The binder covers a patch on a lipoxygenase domain-containing protein from the fabid plants, where the end of a helix, two loops and neighbouring strands present basic side chains beside an aromatic surface. The binder is an antibody Fv, with a heavy chain (HC) and a light chain (LC). All structures and binding effects described here are computed, and none has been measured.

Target sequence: MSDCDQFSCFRDEEFSRQTLAGLNPYSIELVTEWPLKSKLDPEIYGPPESLITTELVEKEIKGCMTVNEALEGKRIFILDYHDLYMPFVNKVREIEGTTLYGSRTLFFLTEDGTLRPVAIELTRPPVGDKPQWKQAFTPTWAVEAR

Starting antibody: VH: QVQLKQSDAELVKPGASVKISCKASGYTSSNLYIHWVKQKPEQGLDWIGYIKIKSGKAKYNEKFKDKVTLTADKSSSTASMHLNSLTSEDSAVYFCKRYTPNGEYWGQGTTLTVSS VL: DILMTQSHKFMSTSVGDRVSITCKASQDIFFEVAWYQQKPGRSPKVLIYSAFSRATGVPDRFTGSGSGTDFTLTISNVQSEDLTDYFCQQDYRNPETFGVGTKLELK

Folding the sequences together gives this model.
């Protein structure tokens, strides 16, 4: 029983529901470049590095394979709105009752053909003198935060 | 590293005016904002407003806009808070603070005592 | 104005225990909460900002959690120097607002 589904799965329906609620499946893409990095100007938008690191992903897939093996096997997919949304985050936040983040959702393709969410990363760019804020959310994190 | 140094404690009479200063030192970005906070023991903390050091532009909590005027001297990286028409309700500790990439820095506080 | 409510003004604990201090916002503030420690006669010291991020120099035993309206500061392995006051604060909208505080006391 070395199926990654059994060991990388979490039973938190809320994490999965939140991840899937905003999905557009036609925008999910195969990851071909690693590590994940913003192409936006870091002097304006803050550090370009993603918190979805090799170490984070390998922890969430419970050592089923390395990230390099997963990339070679075409097992890692992403919904990446980070660079698209970041230029608008501060303006959207001025509208009462609304918010926007730069966001990334990373998925792992299991052997049974299911895309399972591995991590969500949210980023707020610098605003005023408040620096960039960034946080990664994972199935493991969601269990520990409860 | 950034430090915020506030002016000394003040003892003043009702009806007078007072100026409390906050000097920033250390590495300073062009986007320095100084926030002001009032603390009374039983009432907790109240945000007064902020001032952008470079432009001198300020934003105020509406409840303080008739009491407080914020000013800045960008050459010395010093923000000043002016309180007018002092009453006993203005007796408090006043803090300045700023945001940093890894948290915040707070000044040491300035105690204002308004007494007959 | 966004009201920040700390439901317990006082909490009792023992050294070595785990304690959780709660804070509720009157509207959704997403992750825009900070937690402060204040010792008598001293300035507030930020422990946690943006709900989860530990400020420089803050020990690992301080953790933040929550989102939206409900936020928690957790202190694991409480130390004697931790027996003091804790405030939550929102910086989502001006005016920034603070909770009234929770005093952590020795049981």
């Amino acid at each position: 029983m070395s199926d990654c589904d059994q060991f990388s799965c979490f039973r938190d329906e809320e994490f999965s529901r939140q991840t899937l609620a905003g999905l557009n499946p036609y925008s999910i893409e195969l990851v071909t470049e690693w590590p994940l990095k913003s192409k936006l100007d870091p002097e304006i938008y803050g550090p370009p590095e993603s918190l979805i690191t090799t170490e984070l992903v390998e922890k969430e897939i419970k050592g089923c394979m390395t990230v390099n093996e997963a990339l070679e096997g075409k097992r890692i997919f992403i919904l990446d709105y980070h660079d698209l949304y970041m230029p608008f985050v501060n303006k959207v936040r001025e509208i009462e009752g609304t918010t926007l983040y730069g966001s990334r959702t990373l998925f792992f393709l299991t052997e049974d053909g299911t895309l399972r969410p591995v991590a969500i990363e949210l980023t707020r760019p610098p605003v005023g003198d408040k620096p960039q804020w960034k946080q990664a959310f994972t199935p493991t994190w969601a269990v520990e935060a409860r | 590293q950034v430090q915020l140094k506030q002016s000394d404690a003040e003892l003043v009479k009702p009806g007078a005016s007072v100026k409390i200063s906050c000097k920033a030192s250390g590495y300073t970005s062009s986007n320095l904002y100084i926030h002001w906070v009032k603390q009374k023991p039983e009432q907790g903390l109240d945000w007064i407003g902020y001032i952008k050091i470079k432009s001198g532009k300020a934003k105020y909590n509406e409840k303080f806009k008739d009491k407080v005027t914020l000013t800045a001297d960008k050459s010395s990286s010093t923000a000043s808070m002016h309180l007018n028409s002092l009453t006993s309700e203005d007796s408090a500790v006043y803090f300045c603070k700023r945001y940093t990439p890894n948290g915040e820095y707070w000044g040491q506080g300035t105690t204002l005592t308004v007494s007959s | 104005d966004i009201l920040m409510t700390q439901s317990h003004k006082f909490m009792s604990t023992s050294v070595g225990d785990r304690v959780s201090i709660t804070c509720k916002a009157s509207q959704d503030i997403f992750f825009e909460v900070a937690w402060y420690q204040q010792k008598p006669g001293r300035s507030p010291k930020v422990l946690i900002y943006s709900a989860f991020s530990r400020a420089t120099g803050v020990p690992d035993r301080f953790t933040g959690s929550g989102s939206g309206t409900d936020f928690t500061l957790t202190i694991s392995n409480v130390q004697s120097e931790d027996l003091t006051d804790y405030f939550c604060q929102q910086d989502y909208r001006n005016p920034e607002t603070f909770g009234v505080g929770t005093k952590l006391e020795l049981k």

Numbering is sequential along each chain. Antibody residues are marked HC or LC, and unmarked residues belong to the target. Each mutant is built on and compared with the parent sequence, the best design so far.

At the start, LC F31 and LC F52 lie against the surface around W133 and F137. LC E32 forms salt bridges with R93 and R124, and LC D91 forms one with K130. HC Y33 and HC Y99 cover the loop from G128 to K130.

The mutant LC F30L/F31Y/E96D is predicted to bind more weakly. In the parent, LC F30 rests on T99, LC F31 sits among Y101, L122, W133 and F137, and LC E96 grazes K130. The mutant cannot be placed reliably, so its contacts are unknown. A hydroxyl at LC 31 may suit those largely nonpolar surroundings poorly, but any of the mutations could be responsible.

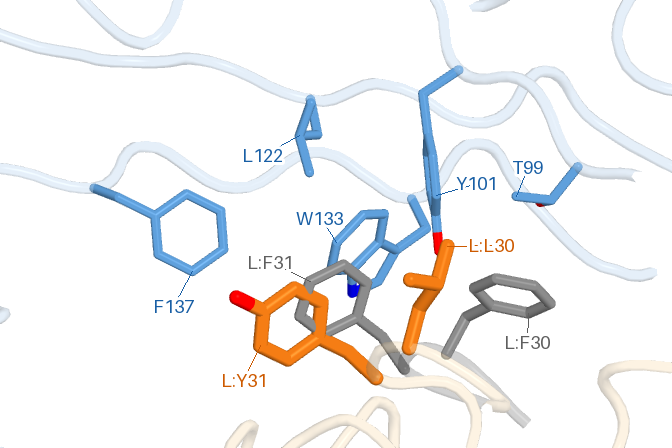
LC F30L and LC F31Y near T99, Y101, L122, W133 and F137, with old side chains gray, new ones orange and target residues blue. Throughout, dashed lines are the polar contacts of just the one model drawn; the discussion ignores those that don't recur across predictions.

HC L32M/T100D/P101L is expected to reduce affinity. In CDR-H3, HC L101 presses on P131, which the proline only brushed, while HC D100 stays marginal and HC M32 makes no lasting contact. The light chain gains some packing, but the LC S50 backbone loses its hydrogen bond to W133. These small changes offer no clear explanation.

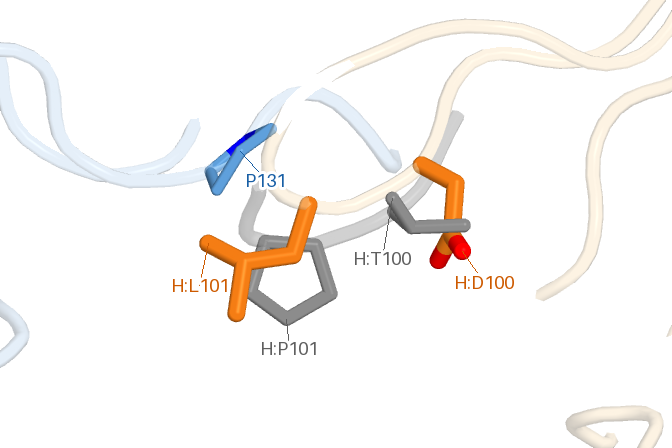
HC T100D and HC P101L beside P131.

With LC F30G, the antibody is predicted to bind more tightly. Glycine gives up the ring's packing on T99, yet its CDR-L1 neighbours gain: the LC F31 backbone and LC E32 both hydrogen-bond to Y101, and LC E32 packs against R93. Hydrogen bonds from the LC S50 backbone and LC R93 are lost. Removing the side chain probably lets the loop settle against Y101. This mutant becomes the parent sequence.

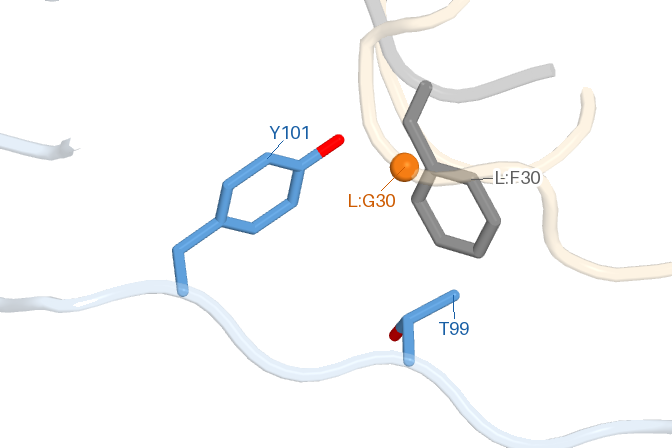
LC F30G next to T99 and Y101.

LC G30R/Y92R/R93L is predicted to destabilize the complex. LC R30 hydrogen-bonds to T98 and T99, but the antibody shifts and both new bonds to Y101 disappear. In CDR-L3, LC R92 trades the tyrosine's contacts with T98 and T99 for a bond to the R93 backbone, placing two positive charges close together. LC L93 loses the arginine's faint contacts. Charge repulsion and the disturbed loop are both plausible costs.

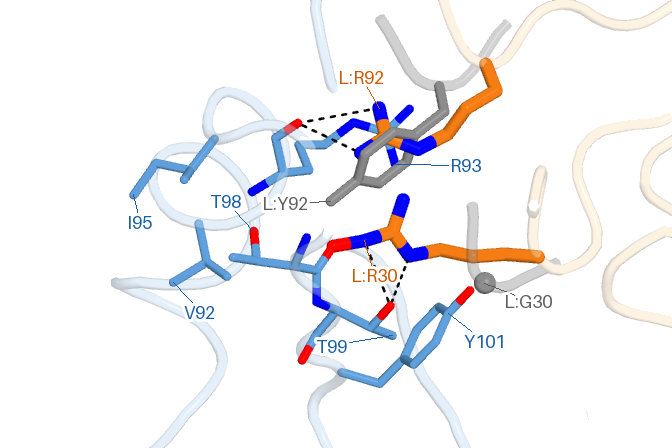
LC G30R and LC Y92R near R93, T98, T99 and Y101.

Predicted binding is essentially unchanged by HC N31R/LC D28L. The arginine reaches the G128 backbone for a hydrogen bond, where the asparagine made only glancing contact. The leucine gives up the aspartate's hydrogen bond and packing with T99. The effects may cancel, or both may be minor.

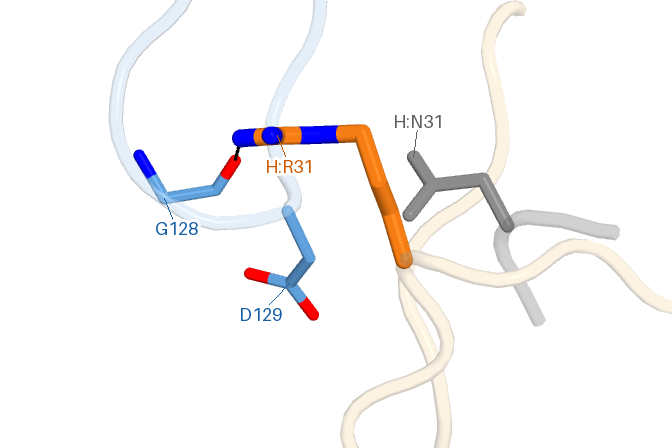
HC N31R beside G128 and D129.

For HC Y99I/LC F31G, the prediction is weaker binding. HC I99 still lies against D129 and K130. LC G31, however, loses every contact with Y101, L122 and F137, making only a backbone hydrogen bond to W133. The antibody moves, and LC residues 27 to 29 find new hydrogen bonds. These apparently cannot replace the nonpolar surface that the ring buried, although the HC mutation may also contribute.

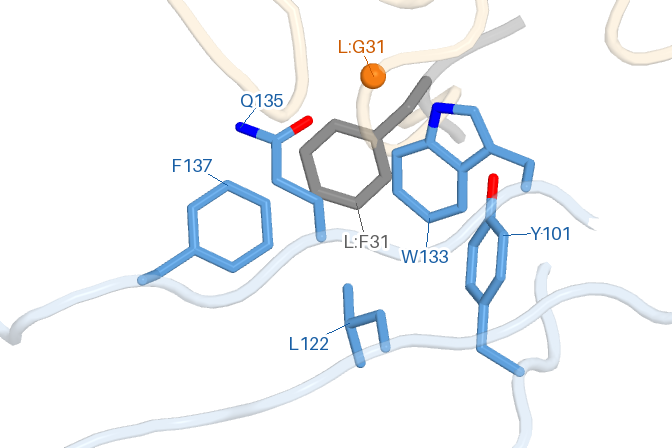
LC F31G among Y101, L122, W133, Q135 and F137.

LC G30D/Y92F is expected to lower affinity. The aspartate hydrogen-bonds to T99 and Y101 and forms a salt bridge with R124, but LC F31 and LC E32 lose their own bonds to Y101. LC F92 keeps its packing on R93 while losing touch with T98 and T99. An attractive new contact can thus come at the expense of existing ones.

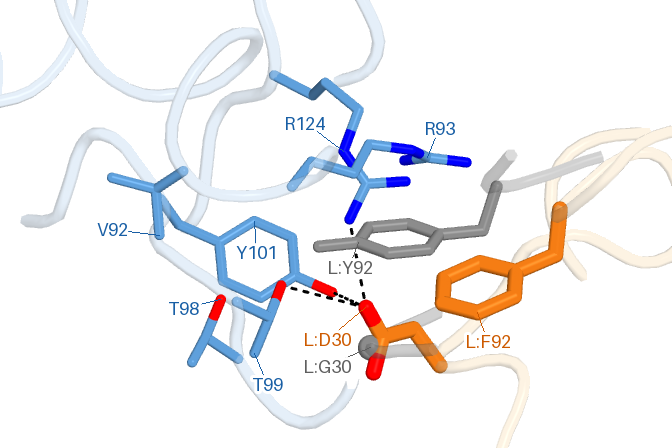
LC G30D and LC Y92F near R93, T98, T99, Y101 and R124.

HC N31K makes no appreciable difference to predicted affinity. Like the asparagine, the lysine only skims G128 and D129, and it forms no salt bridge with the aspartate. LC E32 loses its packing on R93, with little apparent effect.

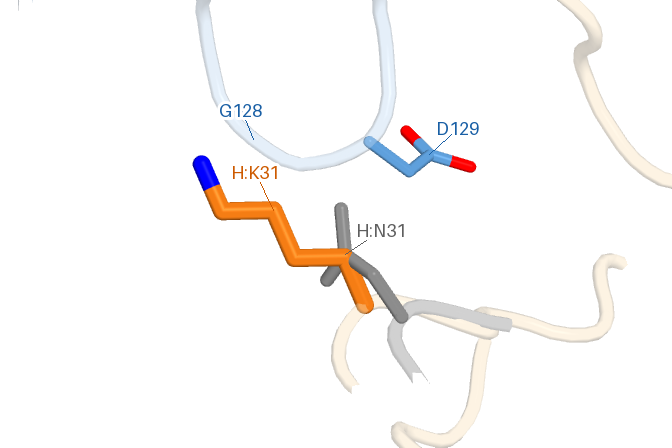
HC N31K near G128 and D129.

HC Y33W/LC G30E/LC S50T is predicted to bind about as well as the parent. The tryptophan covers G128 and D129 as the tyrosine did, and the threonine stays against W133 without the serine's hydrogen bond. LC E30 bonds to T99 and Y101, while LC F31 and LC E32 again lose their bonds to Y101. LC F31 also leaves F137, and HC P101 closes on P131. Gains and losses seem to balance, so the parent stays.

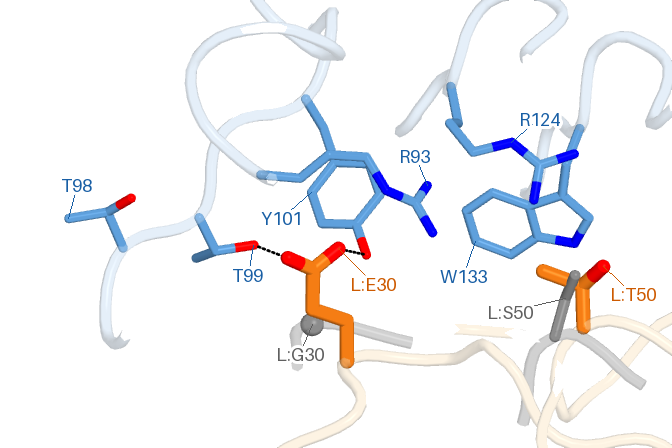
LC G30E and LC S50T with T99, Y101, R124 and W133.

HC P101E leaves the predicted stability of the complex about the same. The glutamate lies more fully against P131 than the proline did, but its charge finds no partner, which may explain why the contact earns nothing.

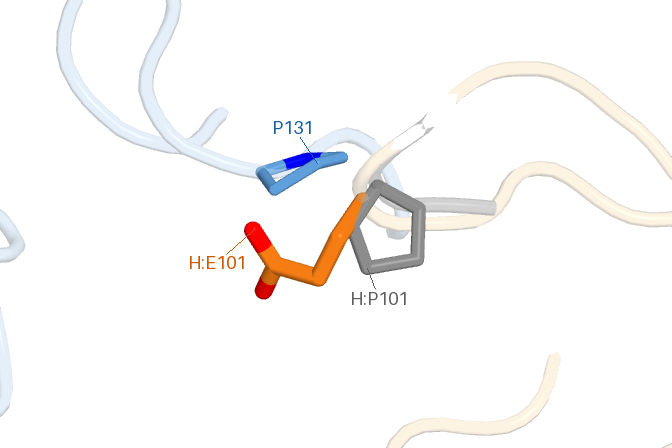
HC P101E beside P131.

LC E32M/S50F is predicted to destabilize the complex severely. Methionine cannot reproduce the salt bridges from LC E32 to R93 and R124, and phenylalanine puts a bulky ring where a small serine hydrogen-bonded to W133. No dependable bound structure emerges, so lost charge pairing and crowding remain possible causes that cannot be separated.

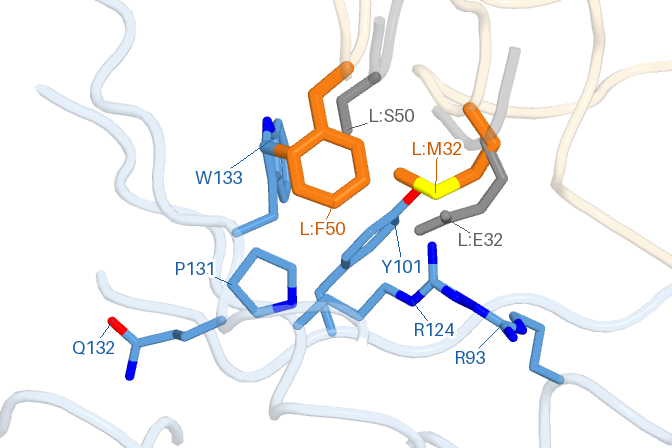
LC E32M and LC S50F near R93, Y101, R124 and W133.

Affinity is expected to hold steady with LC D28Q. The aspartate's hydrogen bond and packing with T99 give way to light contact with G97 and T99, suggesting that this bond contributes little.

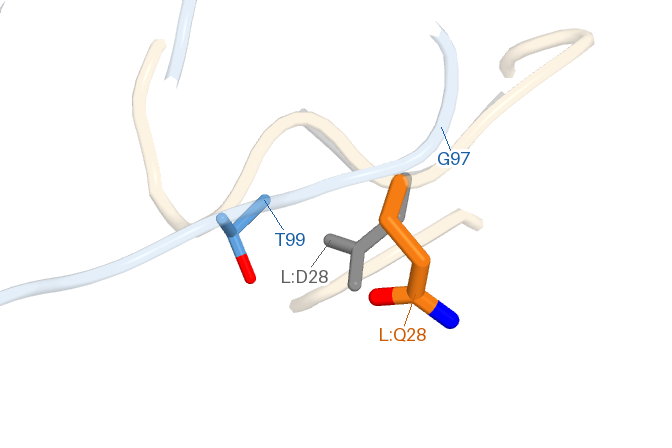
LC D28Q beside G97 and T99.

LC F52I/N94Y is expected to enhance affinity. In CDR-L2, the isoleucine keeps the contacts with Q135 and F137 and exchanges W141 for W133. LC S53 gains a hydrogen bond to W133, and HC P101 settles on P131. Neither residue at LC 94 contacts the target consistently, so a closer fit of the branched side chain is the likelier cause, though it is not tested alone. Both mutations pass into the parent sequence.

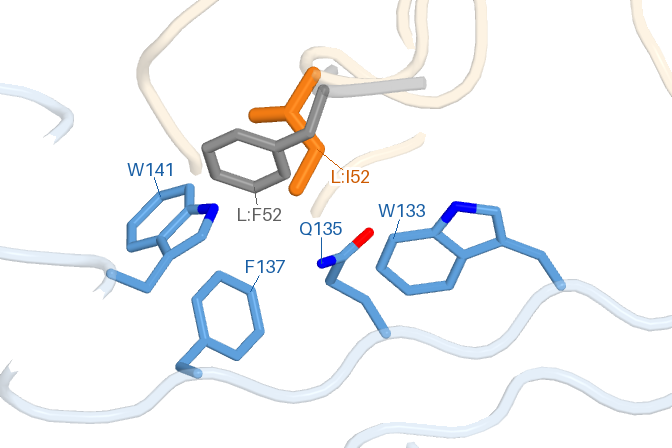
LC F52I against W133, Q135, F137 and W141.

HC N31K/LC D28Q/LC Y92L is predicted to stabilize the complex. HC K31 loses the asparagine's bond to the G128 backbone, while LC Q28 keeps a hydrogen bond to T99 and packs on G97. LC L92 drops the tyrosine's bond to T98 but still packs on R93 and T99. Its neighbours, LC D91 and LC R93, gain backbone-mediated hydrogen bonds to the target's R93. The first two mutations were neutral in an earlier parent, which points to the leucine without proving its role. All three are carried forward.

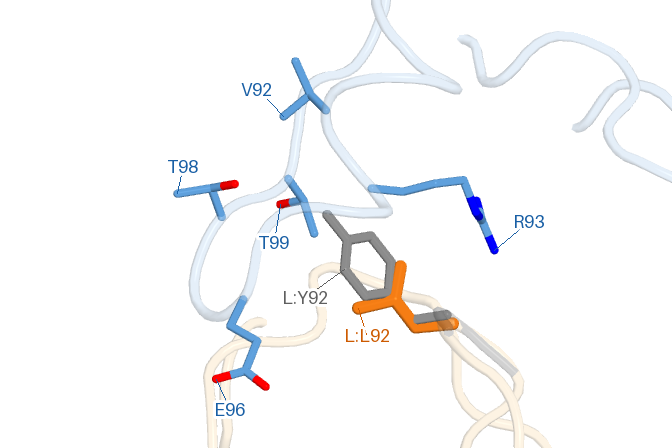
LC Y92L near R93, E96, T98 and T99.

Much weaker binding is predicted for HC Y33L/LC I29M/LC E32S. The short, neutral serine loses both salt bridges, to R93 and R124, and the hydrogen bond to Y101. HC L33 touches D129 but no longer G128, and LC 29 remains peripheral. LC Q28 and LC L92 each lose a hydrogen bond too. Both mutants that remove LC E32 fare very poorly, which implicates its charge, although neither changes it alone.

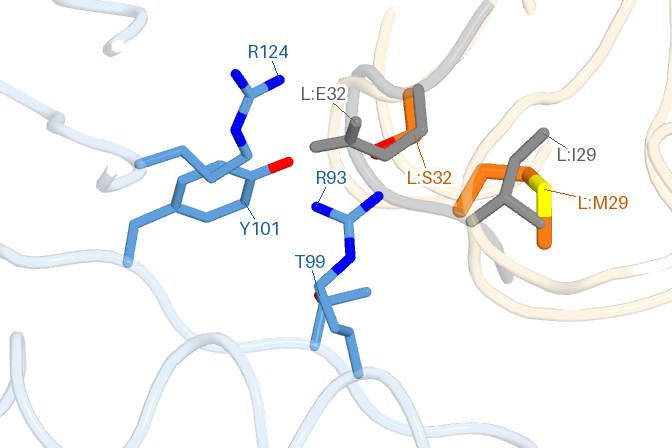
LC I29M and LC E32S near R93, T99, Y101 and R124.

HC A58T/P101E has no clear effect on predicted binding. HC 58, in CDR-H2, makes no sustained contact as either residue, and HC E101 packs on P131 just as the proline now does. The parent is retained.

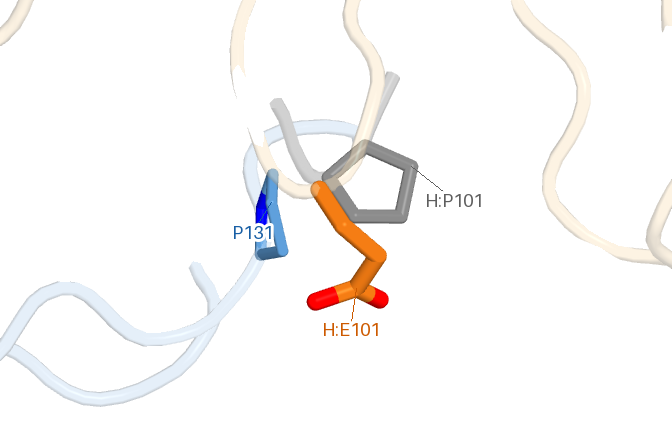
HC P101E next to P131.

The best design overall carries HC N31K and LC D28Q/F30G/F52I/Y92L/N94Y. It is predicted to bind much more tightly than the starting antibody, with moderate confidence in the modelled interface.

Final antibody: VH: QVQLKQSDAELVKPGASVKISCKASGYTSSKLYIHWVKQKPEQGLDWIGYIKIKSGKAKYNEKFKDKVTLTADKSSSTASMHLNSLTSEDSAVYFCKRYTPNGEYWGQGTTLTVSS VL: DILMTQSHKFMSTSVGDRVSITCKASQQIGFEVAWYQQKPGRSPKVLIYSAISRATGVPDRFTGSGSGTDFTLTISNVQSEDLTDYFCQQDLRYPETFGVGTKLELK

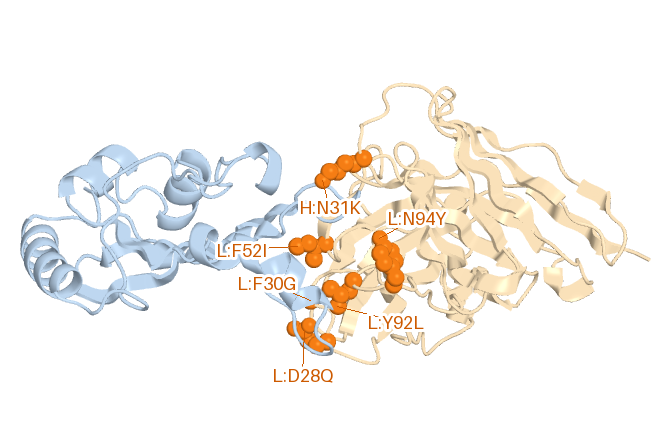
The whole final complex, with the target pale blue, the antibody pale orange and side chains that differ from the start as orange spheres.

Against this target, the predictions favor an interface carried mainly by the light chain. They favor an acidic residue at LC 32 to pair with R93 and R124, and a phenylalanine at LC 31 to fill the site formed by Y101, L122, W133 and F137. Glycine at LC 30 appears to help both reach Y101. The best design also has compact nonpolar side chains at LC 52, against W133 and F137, and at LC 92, against R93 and T99, with a small serine at LC 50. HC Y33 and HC Y99 cover the G128 to K130 loop, while HC 31, HC 101 and LC 28 tolerate some variation.

The predictions argue against neutralizing LC 32, removing the ring at LC 31, or placing a positive charge near R93, and possibly against bulk at LC 50. They give no reason to add hydrogen bonds from LC 30, since these come with the loss of its neighbours' bonds to Y101.